# Binder replacements against a Lacticaseibacillus PTS EIIA domain

An arginine stands out at this site, projecting its long, charged side chain from a helix rich in small residues such as alanine and serine. It belongs to the target, a PTS EIIA type-2 domain-containing protein from Lacticaseibacillus, of which the sequence here may be a single domain.

Target sequence: MFALLKKQVLVNVELKDPSELTAIAKVASFAGEKLDLASQTLRSGFLASEASGARIVSGHIALTHASSPDVKKVEVVIVNFDAAIAWGENAQVDTVVGVIVPESADTDAAMQAVLGKLESWKA

Starting minibinder, 91 residues: MSKQLEKVLSKLEEKAGPISKDLKKFVKKYFLKLSDAEKKFRDGKYNKKEFEKEYKKIMSDLDNSAKEKFPELDEDFILFIQDLLFIYTKN

Here is the predicted structure of the unmutated complex.
Amino acid sequence: MFALLKKQVLVNVELKDPSELTAIAKVASFAGEKLDLASQTLRSGFLASEASGARIVSGHIALTHASSPDVKKVEVVIVNFDAAIAWGENAQVDTVVGVIVPESADTDAAMQAVLGKLESWKA
Amino acid sequence: MSKQLEKVLSKLEEKAGPISKDLKKFVKKYFLKLSDAEKKFRDGKYNKKEFEKEYKKIMSDLDNSAKEKFPELDEDFILFIQDLLFIYTKN
Repeated sequence: MFALLKKQVLVNVELKDPSELTAIAKVASFAGEKLDLASQTLRSGFLASEASGARIVSGHIALTHASSPDVKKVEVVIVNFDAAIAWGENAQVDTVVGVIVPESADTDAAMQAVLGKLESWKA
Repeated sequence: MSKQLEKVLSKLEEKAGPISKDLKKFVKKYFLKLSDAEKKFRDGKYNKKEFEKEYKKIMSDLDNSAKEKFPELDEDFILFIQDLLFIYTKN
């Protein structure tokens, strides 16, 4: 199911007021635009994911997820910001990876598959 | 009234000026719903998936109810309420 993950990437993003919340809003907006999804629903899902615990990868990537009834497969968006953003309790990130998961899919499995692909995509 | 809820209400009034008693009551209602969900998660009564589902539902209900009860509020202000609640109900 997750063997052929696709990604949408936005680079060099400048936020007026850099924060976890403004970054999440930007990720939700980008995902909504690229995937034709309601950005508000994605934002609520990403907030719920962060409320359950921040997930930092490689020391500078925030990995977050949202369920959507409007996707048929796992979708991935990657947003790279031009400045460090304080995230969770003690992290600084410059990249947020948003994983949009079909409501029928196993979120943990989707997140593990994305983790496995991140090194490949960085190169 | 908890110190965290007072901070939420203070930040709202800093942005918008005095807010109505009804809006304060509304914000308190959702602050308590989110705080209760957080407590259930801390206490192990919710697993991660149950917590995230409830959290998302509370925020969605807030958005829908605010649009119905306070049609004068713009969408950005409702988002600001949600942002403050995210910040101030964590622990």

In the starting model, binder helix 3 laid Phe51, Glu52 and Tyr55 along the target helix between Leu47 and Ser52. From binder helix 4, Leu79, Gln82 and Asp83 met the arginine, target Arg43, while binder Phe86 lay against target Leu21, Leu47 and their neighbours.

A script made each variant by introducing replacements into the baseline, meaning the best design up to that point. All structures and outcomes were computed predictions about the interface, untested by experiment.

## 1. Lys56→Arg and Met59→Gly

In binder helix 3, Lys56 rested on target Ser44 and hydrogen-bonded to the backbone of target Ser67, while Met59 grazed that same Ser44. The variant scored far below the baseline. Arg56 lay against target Gly45 without the hydrogen bond, and Gly59 stayed marginal. Glycine may have destabilized the helix, although the two replacements were not separated.

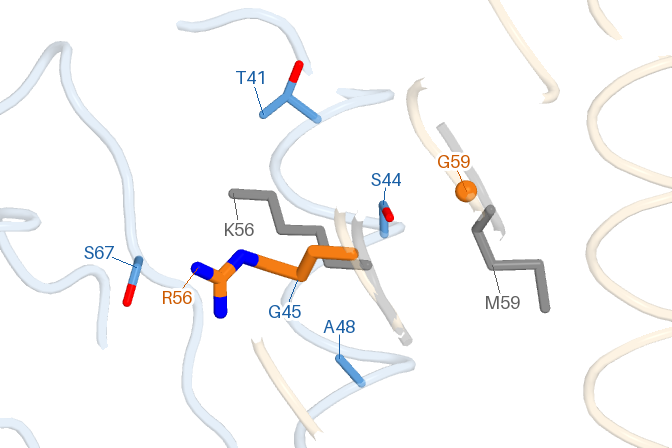
Lys56→Arg and Met59→Gly near target Ser44, Gly45 and Ser67, with old side chains in gray, new ones in orange and target residues in blue. The close-ups each come from a single predicted structure, whose polar contacts are dashed; some don't hold up in repeat predictions, and the text doesn't count them.

## 2. Glu52→Thr and Tyr55→Leu

Binder Glu52 hydrogen-bonded to target Ser52 and His65, and binder Tyr55 covered target Leu47, Ala48 and Ala51. Replacing both was predicted to be strongly deleterious. The variant could not be placed reliably on the target, so its contacts were unknown. Shortening two central side chains probably removed a polar anchor and a broad packing surface at once.

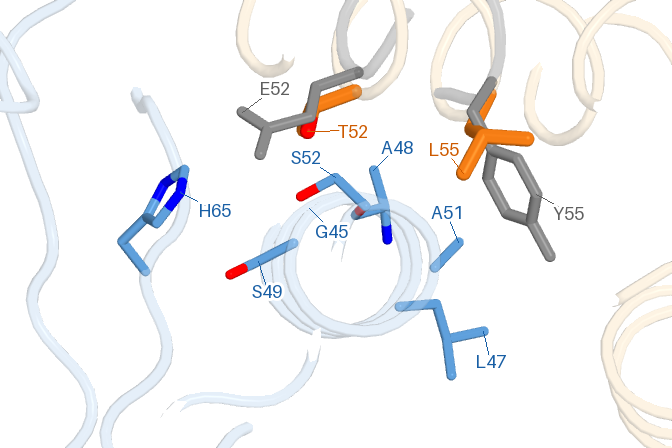
Glu52→Thr and Tyr55→Leu, superimposed on the baseline pose, beside target Leu47, Ala48, Ser52 and His65.

## 3. Phe51→Met and Tyr55→Phe

Binder Phe51 sat on target Ala51 and Ser52, one helical turn from the patch covered by binder Tyr55. This pair scored below the baseline. Phe55 kept the tyrosine's packing partners, but Met51 lost target Ala51. Binder Glu52 and Gln82 each lost a hydrogen bond, and new polar contacts from binder Lys48 and Lys49 apparently did not compensate. Either the missing ring or the missing hydroxyl could have been responsible.

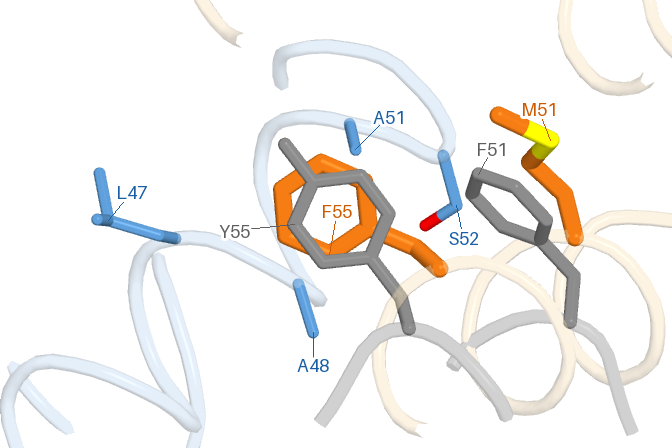
Tyr55→Phe and Phe51→Met with target Leu47, Ala48, Ala51 and Ser52.

## 4. Glu75→Asn and Asp83→Met

On binder helix 4, Glu75 brushed target Gln40, while Asp83 touched target Leu21 and formed a salt bridge with target Arg43. The change was predicted to be neutral, and the baseline stayed. Asn75 made no steady contact, and Met83 retained only target Leu21. Binder Asp63 took up a salt bridge with the arginine, perhaps offsetting the contacts lost along helix 4.

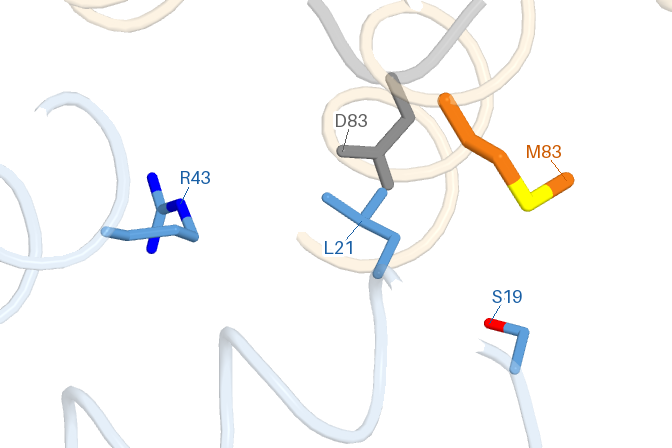
Asp83→Met beside target Ser19, Leu21 and Arg43.

## 5. Asp63→Tyr and Lys90→Arg

Both binder positions were peripheral: Asp63 in helix 3 hardly reached target Gln40, and Lys90 in the terminal loop skimmed target Glu20. The variant scored above the baseline, and both replacements were carried forward. Tyr63 packed against target Gln40, Arg90 made only light contacts, and binder Glu52 gained a salt bridge with target Arg55. The ring plausibly extended the interface, though its contribution was not isolated.

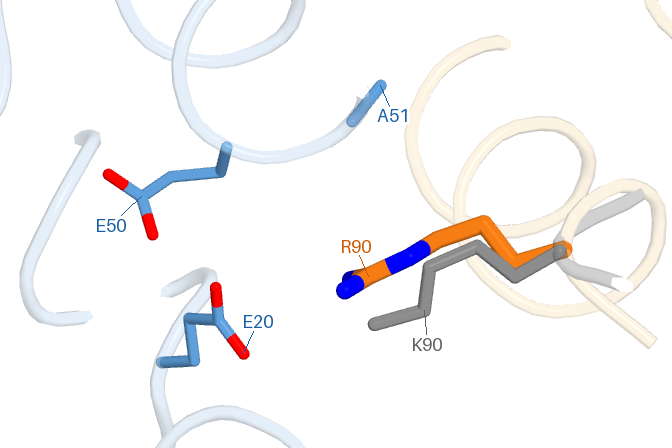
Lys90→Arg near target Glu20, Glu50 and Ala51.

## 6. Lys56→Ala and Phe86→Leu

In the new baseline, binder Lys56 touched target Gly45 and bonded to the target Ser67 backbone. Binder Phe86 spanned target Leu21, Leu47, Glu50 and Ala51. The result scored far below the baseline. Ala56 made glancing contacts, Leu86 held only target Ala51, and the bridge to target Arg55 disappeared. Leucine, although hydrophobic, seemed too small to cover the same surface as the ring.

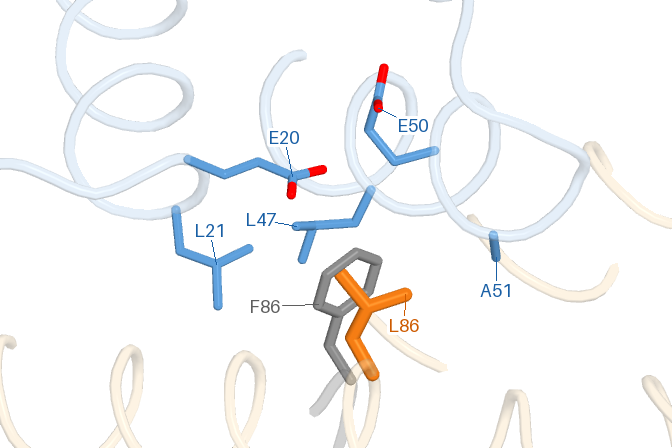
Phe86→Leu among target Leu21, Leu47, Glu50 and Ala51.

## 7. Glu52→Gln and Arg90→Phe

Binder Glu52 paired with target Arg55 in addition to making its two hydrogen bonds, and binder Arg90 hovered by target Glu20, Glu50 and Ala51. Together the replacements were predicted to be highly deleterious. Gln52 kept both hydrogen bonds but lost the salt bridge, and Phe90 settled on target Ala51. Binder Lys56 and Leu79 also lost hydrogen bonds, suggesting that the missing charge or the added bulk had shifted the wider fit.

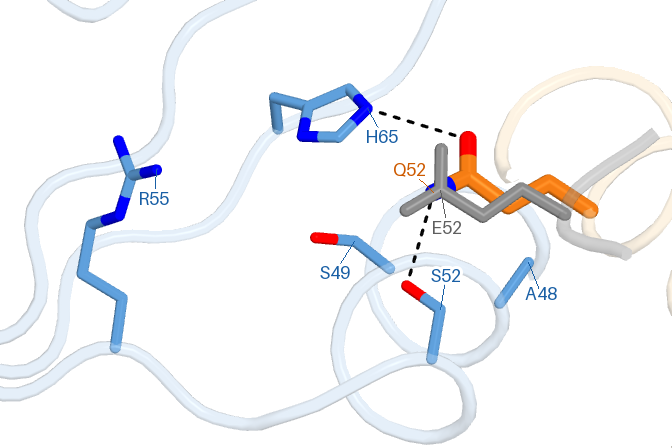
Glu52→Gln with target Ser52, Arg55 and His65.

## 8. Leu79→Met and Phe86→Ser

Binder Leu79 held target Arg43 through packing and a backbone hydrogen bond, two turns from where binder Phe86 covered the target's pair of leucines. The variant scored below the baseline. Met79 kept its hold and added target Gln40, whereas Ser86 scarcely reached target Leu21 and Leu47. The bridge to target Arg55 was also lost. A small polar side chain probably left the hydrophobic patch poorly covered.

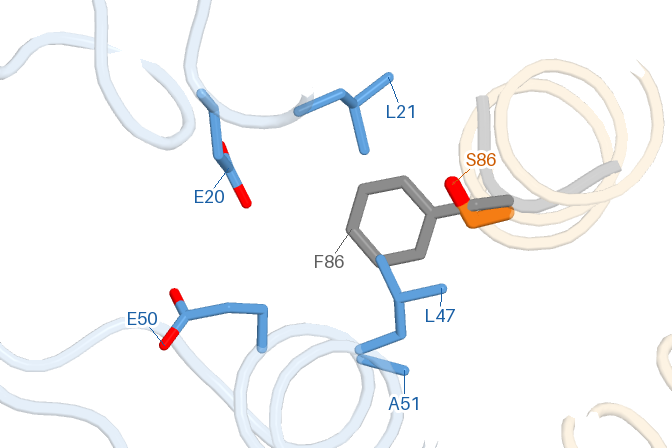
Phe86→Ser facing target Leu21, Leu47 and Ala51.

## 9. Tyr63→Ser and Gln82→Phe

Binder Tyr63 leaned on target Gln40, and binder Gln82 hydrogen-bonded to target Arg43. The predicted effect was strongly deleterious. Ser63 had no lasting contact, and Phe82 traded the hydrogen bond for packing against target Leu47, which binder Tyr55 no longer covered. Links to target Arg55 and Ser67 also went. The new ring may have crowded the tyrosine while depriving target Arg43 of a polar partner.

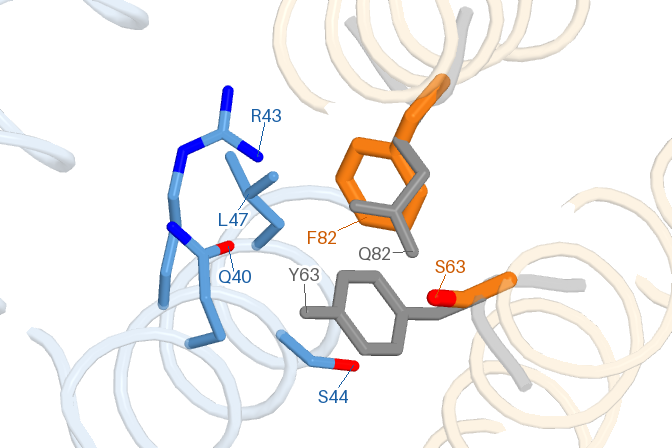
Gln82→Phe and Tyr63→Ser around target Gln40, Arg43, Ser44 and Leu47.

## 10. Tyr63→Asp and Phe86→Ala

Binder Tyr63, against target Gln40, reverted to aspartate, and binder Phe86, with its broad footprint on the target, became alanine. This combination scored far below the baseline. Asp63 made no stable contact, Ala86 reached only target Leu47, and polar links to target Arg43, Arg55 and Ser67 were lost. Removing both rings probably loosened the whole interface.

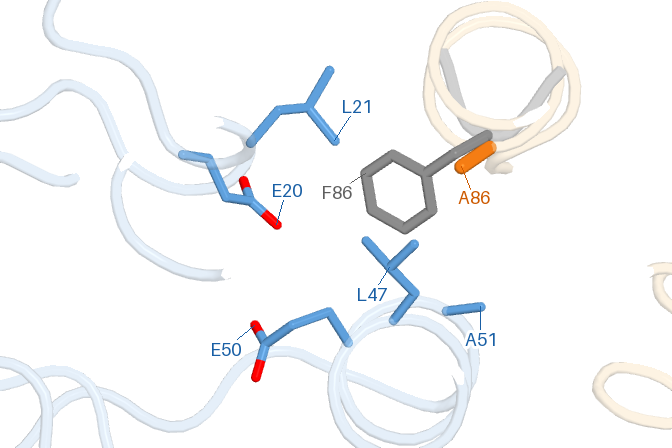
Phe86→Ala beside target Leu21, Leu47 and Glu50.

## 11. Lys56→Ala and Asp83→Glu

Binder Lys56 contacted target Gly45 and Ser67, while binder Asp83 supplied the salt bridge to target Arg43. The variant scored level with the baseline and was not retained. Glu83 touched target Leu21 without forming the bridge, and the bridge to target Arg55 also went. However, binder Ala56, Met59 and the Ser60 backbone all engaged target Ser44. A closer approach of helix 3 may have balanced the losses.

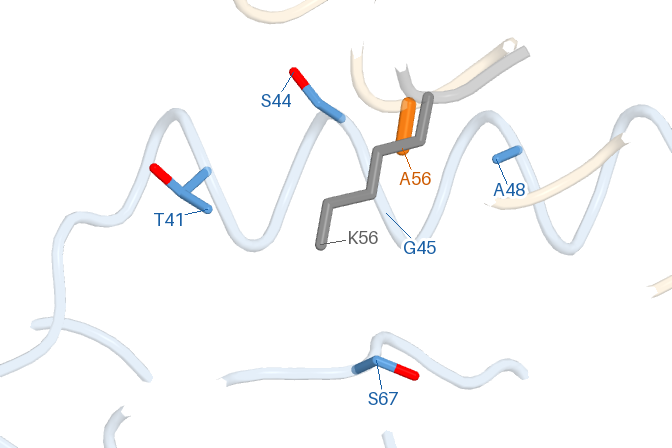
Lys56→Ala near target Ser44, Gly45 and Ser67.

## 12. Phe41→Ser and Phe86→Met

Phe41 reached from binder helix 2 to target Ser52, and binder Phe86 lay across target Leu21, Leu47, Glu50 and Ala51. Exchanging both was predicted to be severely deleterious. Ser41 lost steady contact, Met86 kept all its partners except target Leu21, and the bridge to target Arg55 was absent. Flexible methionine may have been an incomplete substitute for the ring, but the loss at binder position 41 could have mattered as much.

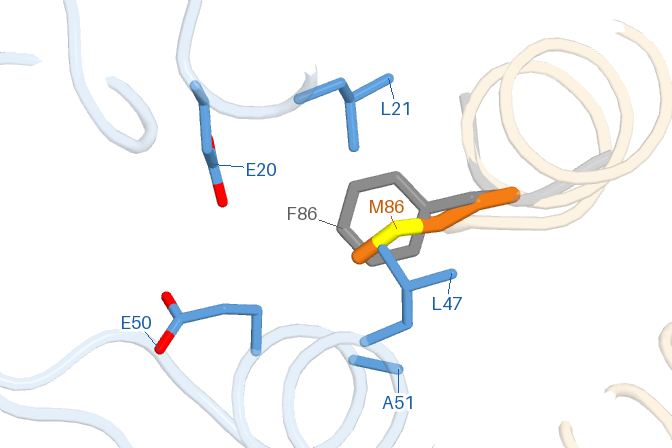
Phe86→Met with target Leu21, Leu47, Glu50 and Ala51.

## 13. Glu38→Asn and Phe51→Ile

Glu38 in binder helix 2 lightly touched target Ala51, and binder Phe51 covered both that alanine and target Ser52. The pair scored far below the baseline. Asn38 had no steady partner, and Ile51 retained only the serine. Contacts elsewhere rearranged, with gains at target Gln40 and Asp108 and losses at target Arg43, Leu47 and Ser67. The ring may therefore have helped set the binder's orientation.

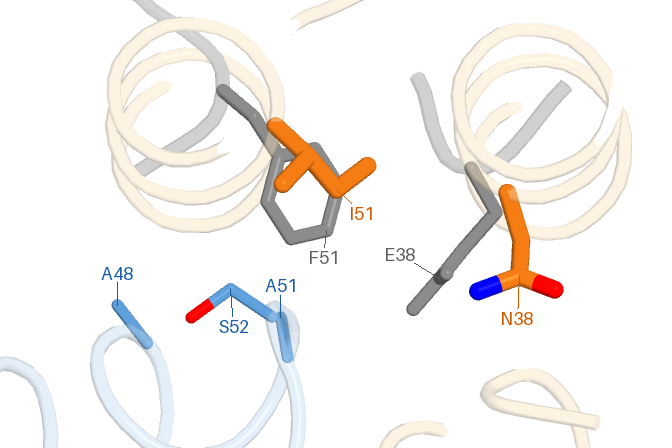
Phe51→Ile and Glu38→Asn beside target Ala48, Ala51 and Ser52.

## 14. Lys56→Ala and Arg90→Leu

Binder Lys56 lay on target Gly45 and bonded to the target Ser67 backbone, while binder Arg90 only skirted target Glu20, Glu50 and Ala51. These replacements were predicted to be beneficial, and both entered the baseline. Leu90 packed against target Ala51. Ala56 itself touched little, but binder Met59 and the Ser60 backbone engaged target Ser44, as in variant 11.

The small alanine probably let helix 3 sit closer while leucine added nonpolar contact. Together they appeared to outweigh the lost links to target Ser67 and Arg55. In hindsight, this also pointed to Phe86→Leu as the likelier cause of the decline in variant 6.

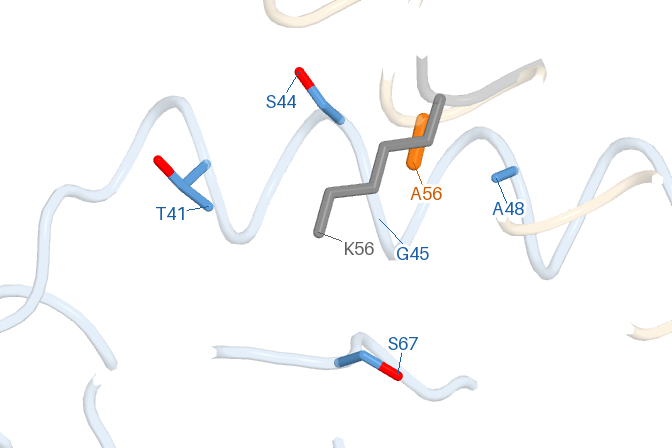
Lys56→Ala facing target Ser44, Gly45, Ala48 and Ser67.

## 15. Leu79→Trp and Ile87→Val

On binder helix 4, Leu79 contacted target Arg43 and Ile87 rested on target Leu21. The prediction was neutral, leaving the baseline unchanged. Trp79 kept the backbone hydrogen bond and spread onto target Ala25, Ser39 and Gln40, while Val87 nearly lost touch with the leucine. The gain and loss may have cancelled, or neither may have mattered much.

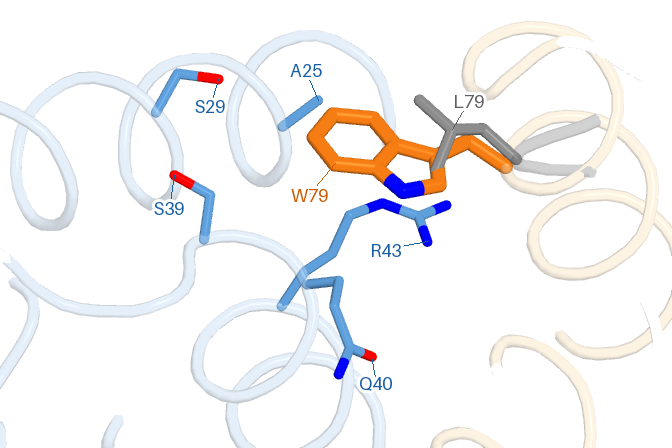
Leu79→Trp among target Ala25, Ser39, Gln40 and Arg43.

## 16. Glu52→Lys and Ala56→Leu

Binder Glu52 lay over target Ala48 and Ser49 and hydrogen-bonded to target Ser52 and His65. Binder Ala56 grazed target Ser44, Gly45 and Ala48. The variant scored far below the baseline. Lys52 kept only the histidine as a hydrogen-bond partner, and Leu56 took over target Ser44 from binder Met59 and Ser60. Positive charge near target Arg55 and renewed bulk between the helices were both plausible causes.

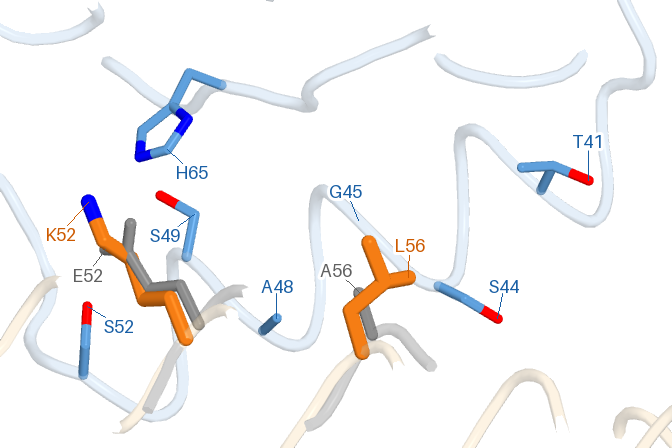
Glu52→Lys and Ala56→Leu with target Ser44, Ala48, Ser52 and His65.

## 17. Met59→Leu and Leu79→Ala

Binder Met59 pressed against target Ser44, and binder Leu79 against target Arg43. Scoring about even with the baseline, this variant was not carried forward. Leu59 added target Leu47, although binder Ser60 lost its hydrogen bond. Ala79 gave up packing but kept the backbone bond to the arginine, which needs no particular side chain and may explain the tolerance of this position.

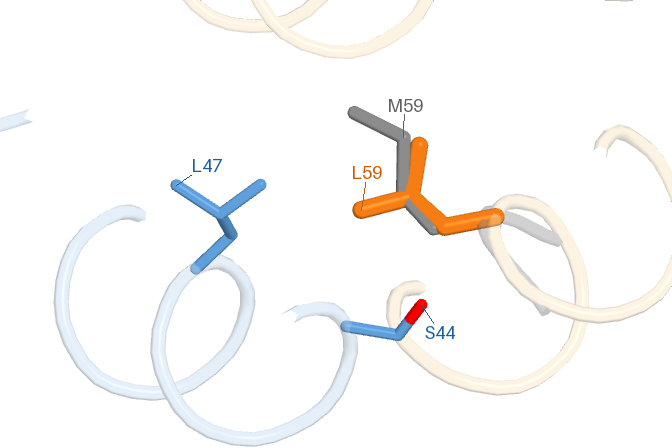
Met59→Leu beside target Ser44 and Leu47.

## 18. Glu38→Gly and Ala56→Pro

Both binder residues made only faint contacts, Glu38 with target Ala51 and Ala56 with target Ser44, Gly45 and Ala48. Their replacement was predicted to be strongly deleterious. Gly38 lost steady contact, and Pro56 met target Ser44 and Ala48 while binder Glu52 and Met59 shed packing. Proline lacks the amide hydrogen a helix needs and glycine adds flexibility, so disturbed helices were a likely explanation.

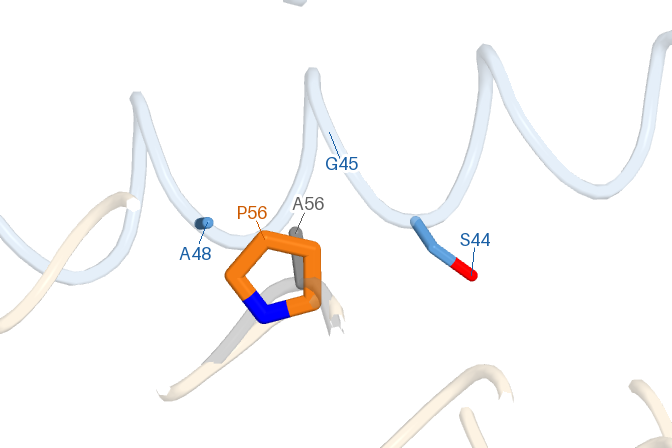
Ala56→Pro near target Ser44, Gly45 and Ala48.

## The resulting design and what the target favored

Variant 14 was the best design overall. It carried Asp63→Tyr, Lys56→Ala and Lys90→Leu, the last by way of arginine, and scored far above the start with a confidently predicted interface.

Final sequence: MSKQLEKVLSKLEEKAGPISKDLKKFVKKYFLKLSDAEKKFRDGKYNKKEFEKEYAKIMSDLYNSAKEKFPELDEDFILFIQDLLFIYTLN

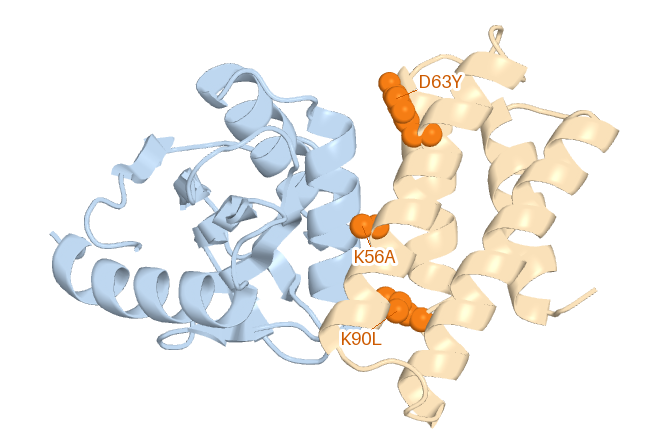
The whole final complex, with the target in pale blue, the binder in pale orange and side chains that differ from the start as orange spheres.

Because replacements came in pairs, preferences at single positions remained inferences. The predictions favored an aromatic core on the binder: Phe86 across target Leu21, Leu47, Glu50 and Ala51, with binder Phe41, Phe51 and Tyr55 covering the target helix from Leu47 to Ser52. Every variant that removed one of these rings scored below its baseline.

Around that core, they favored binder Glu52 facing target Ser52 and His65, and polar partners for target Arg43, supplied by binder Gln82, Asp83 and the backbone at position 79. The best design added a small, helix-forming alanine at binder position 56, an aromatic ring at 63 against target Gln40, and leucine at 90 against target Ala51. Binder positions 75, 79, 83 and 87 accepted other side chains in neutral variants, and position 59 accepted leucine.

The predictions disfavored shrinking the binder's core rings, removing or reversing the charge at position 52, placing a hydrophobic ring at 82, restoring bulk at 56, and introducing glycine or proline into its helices.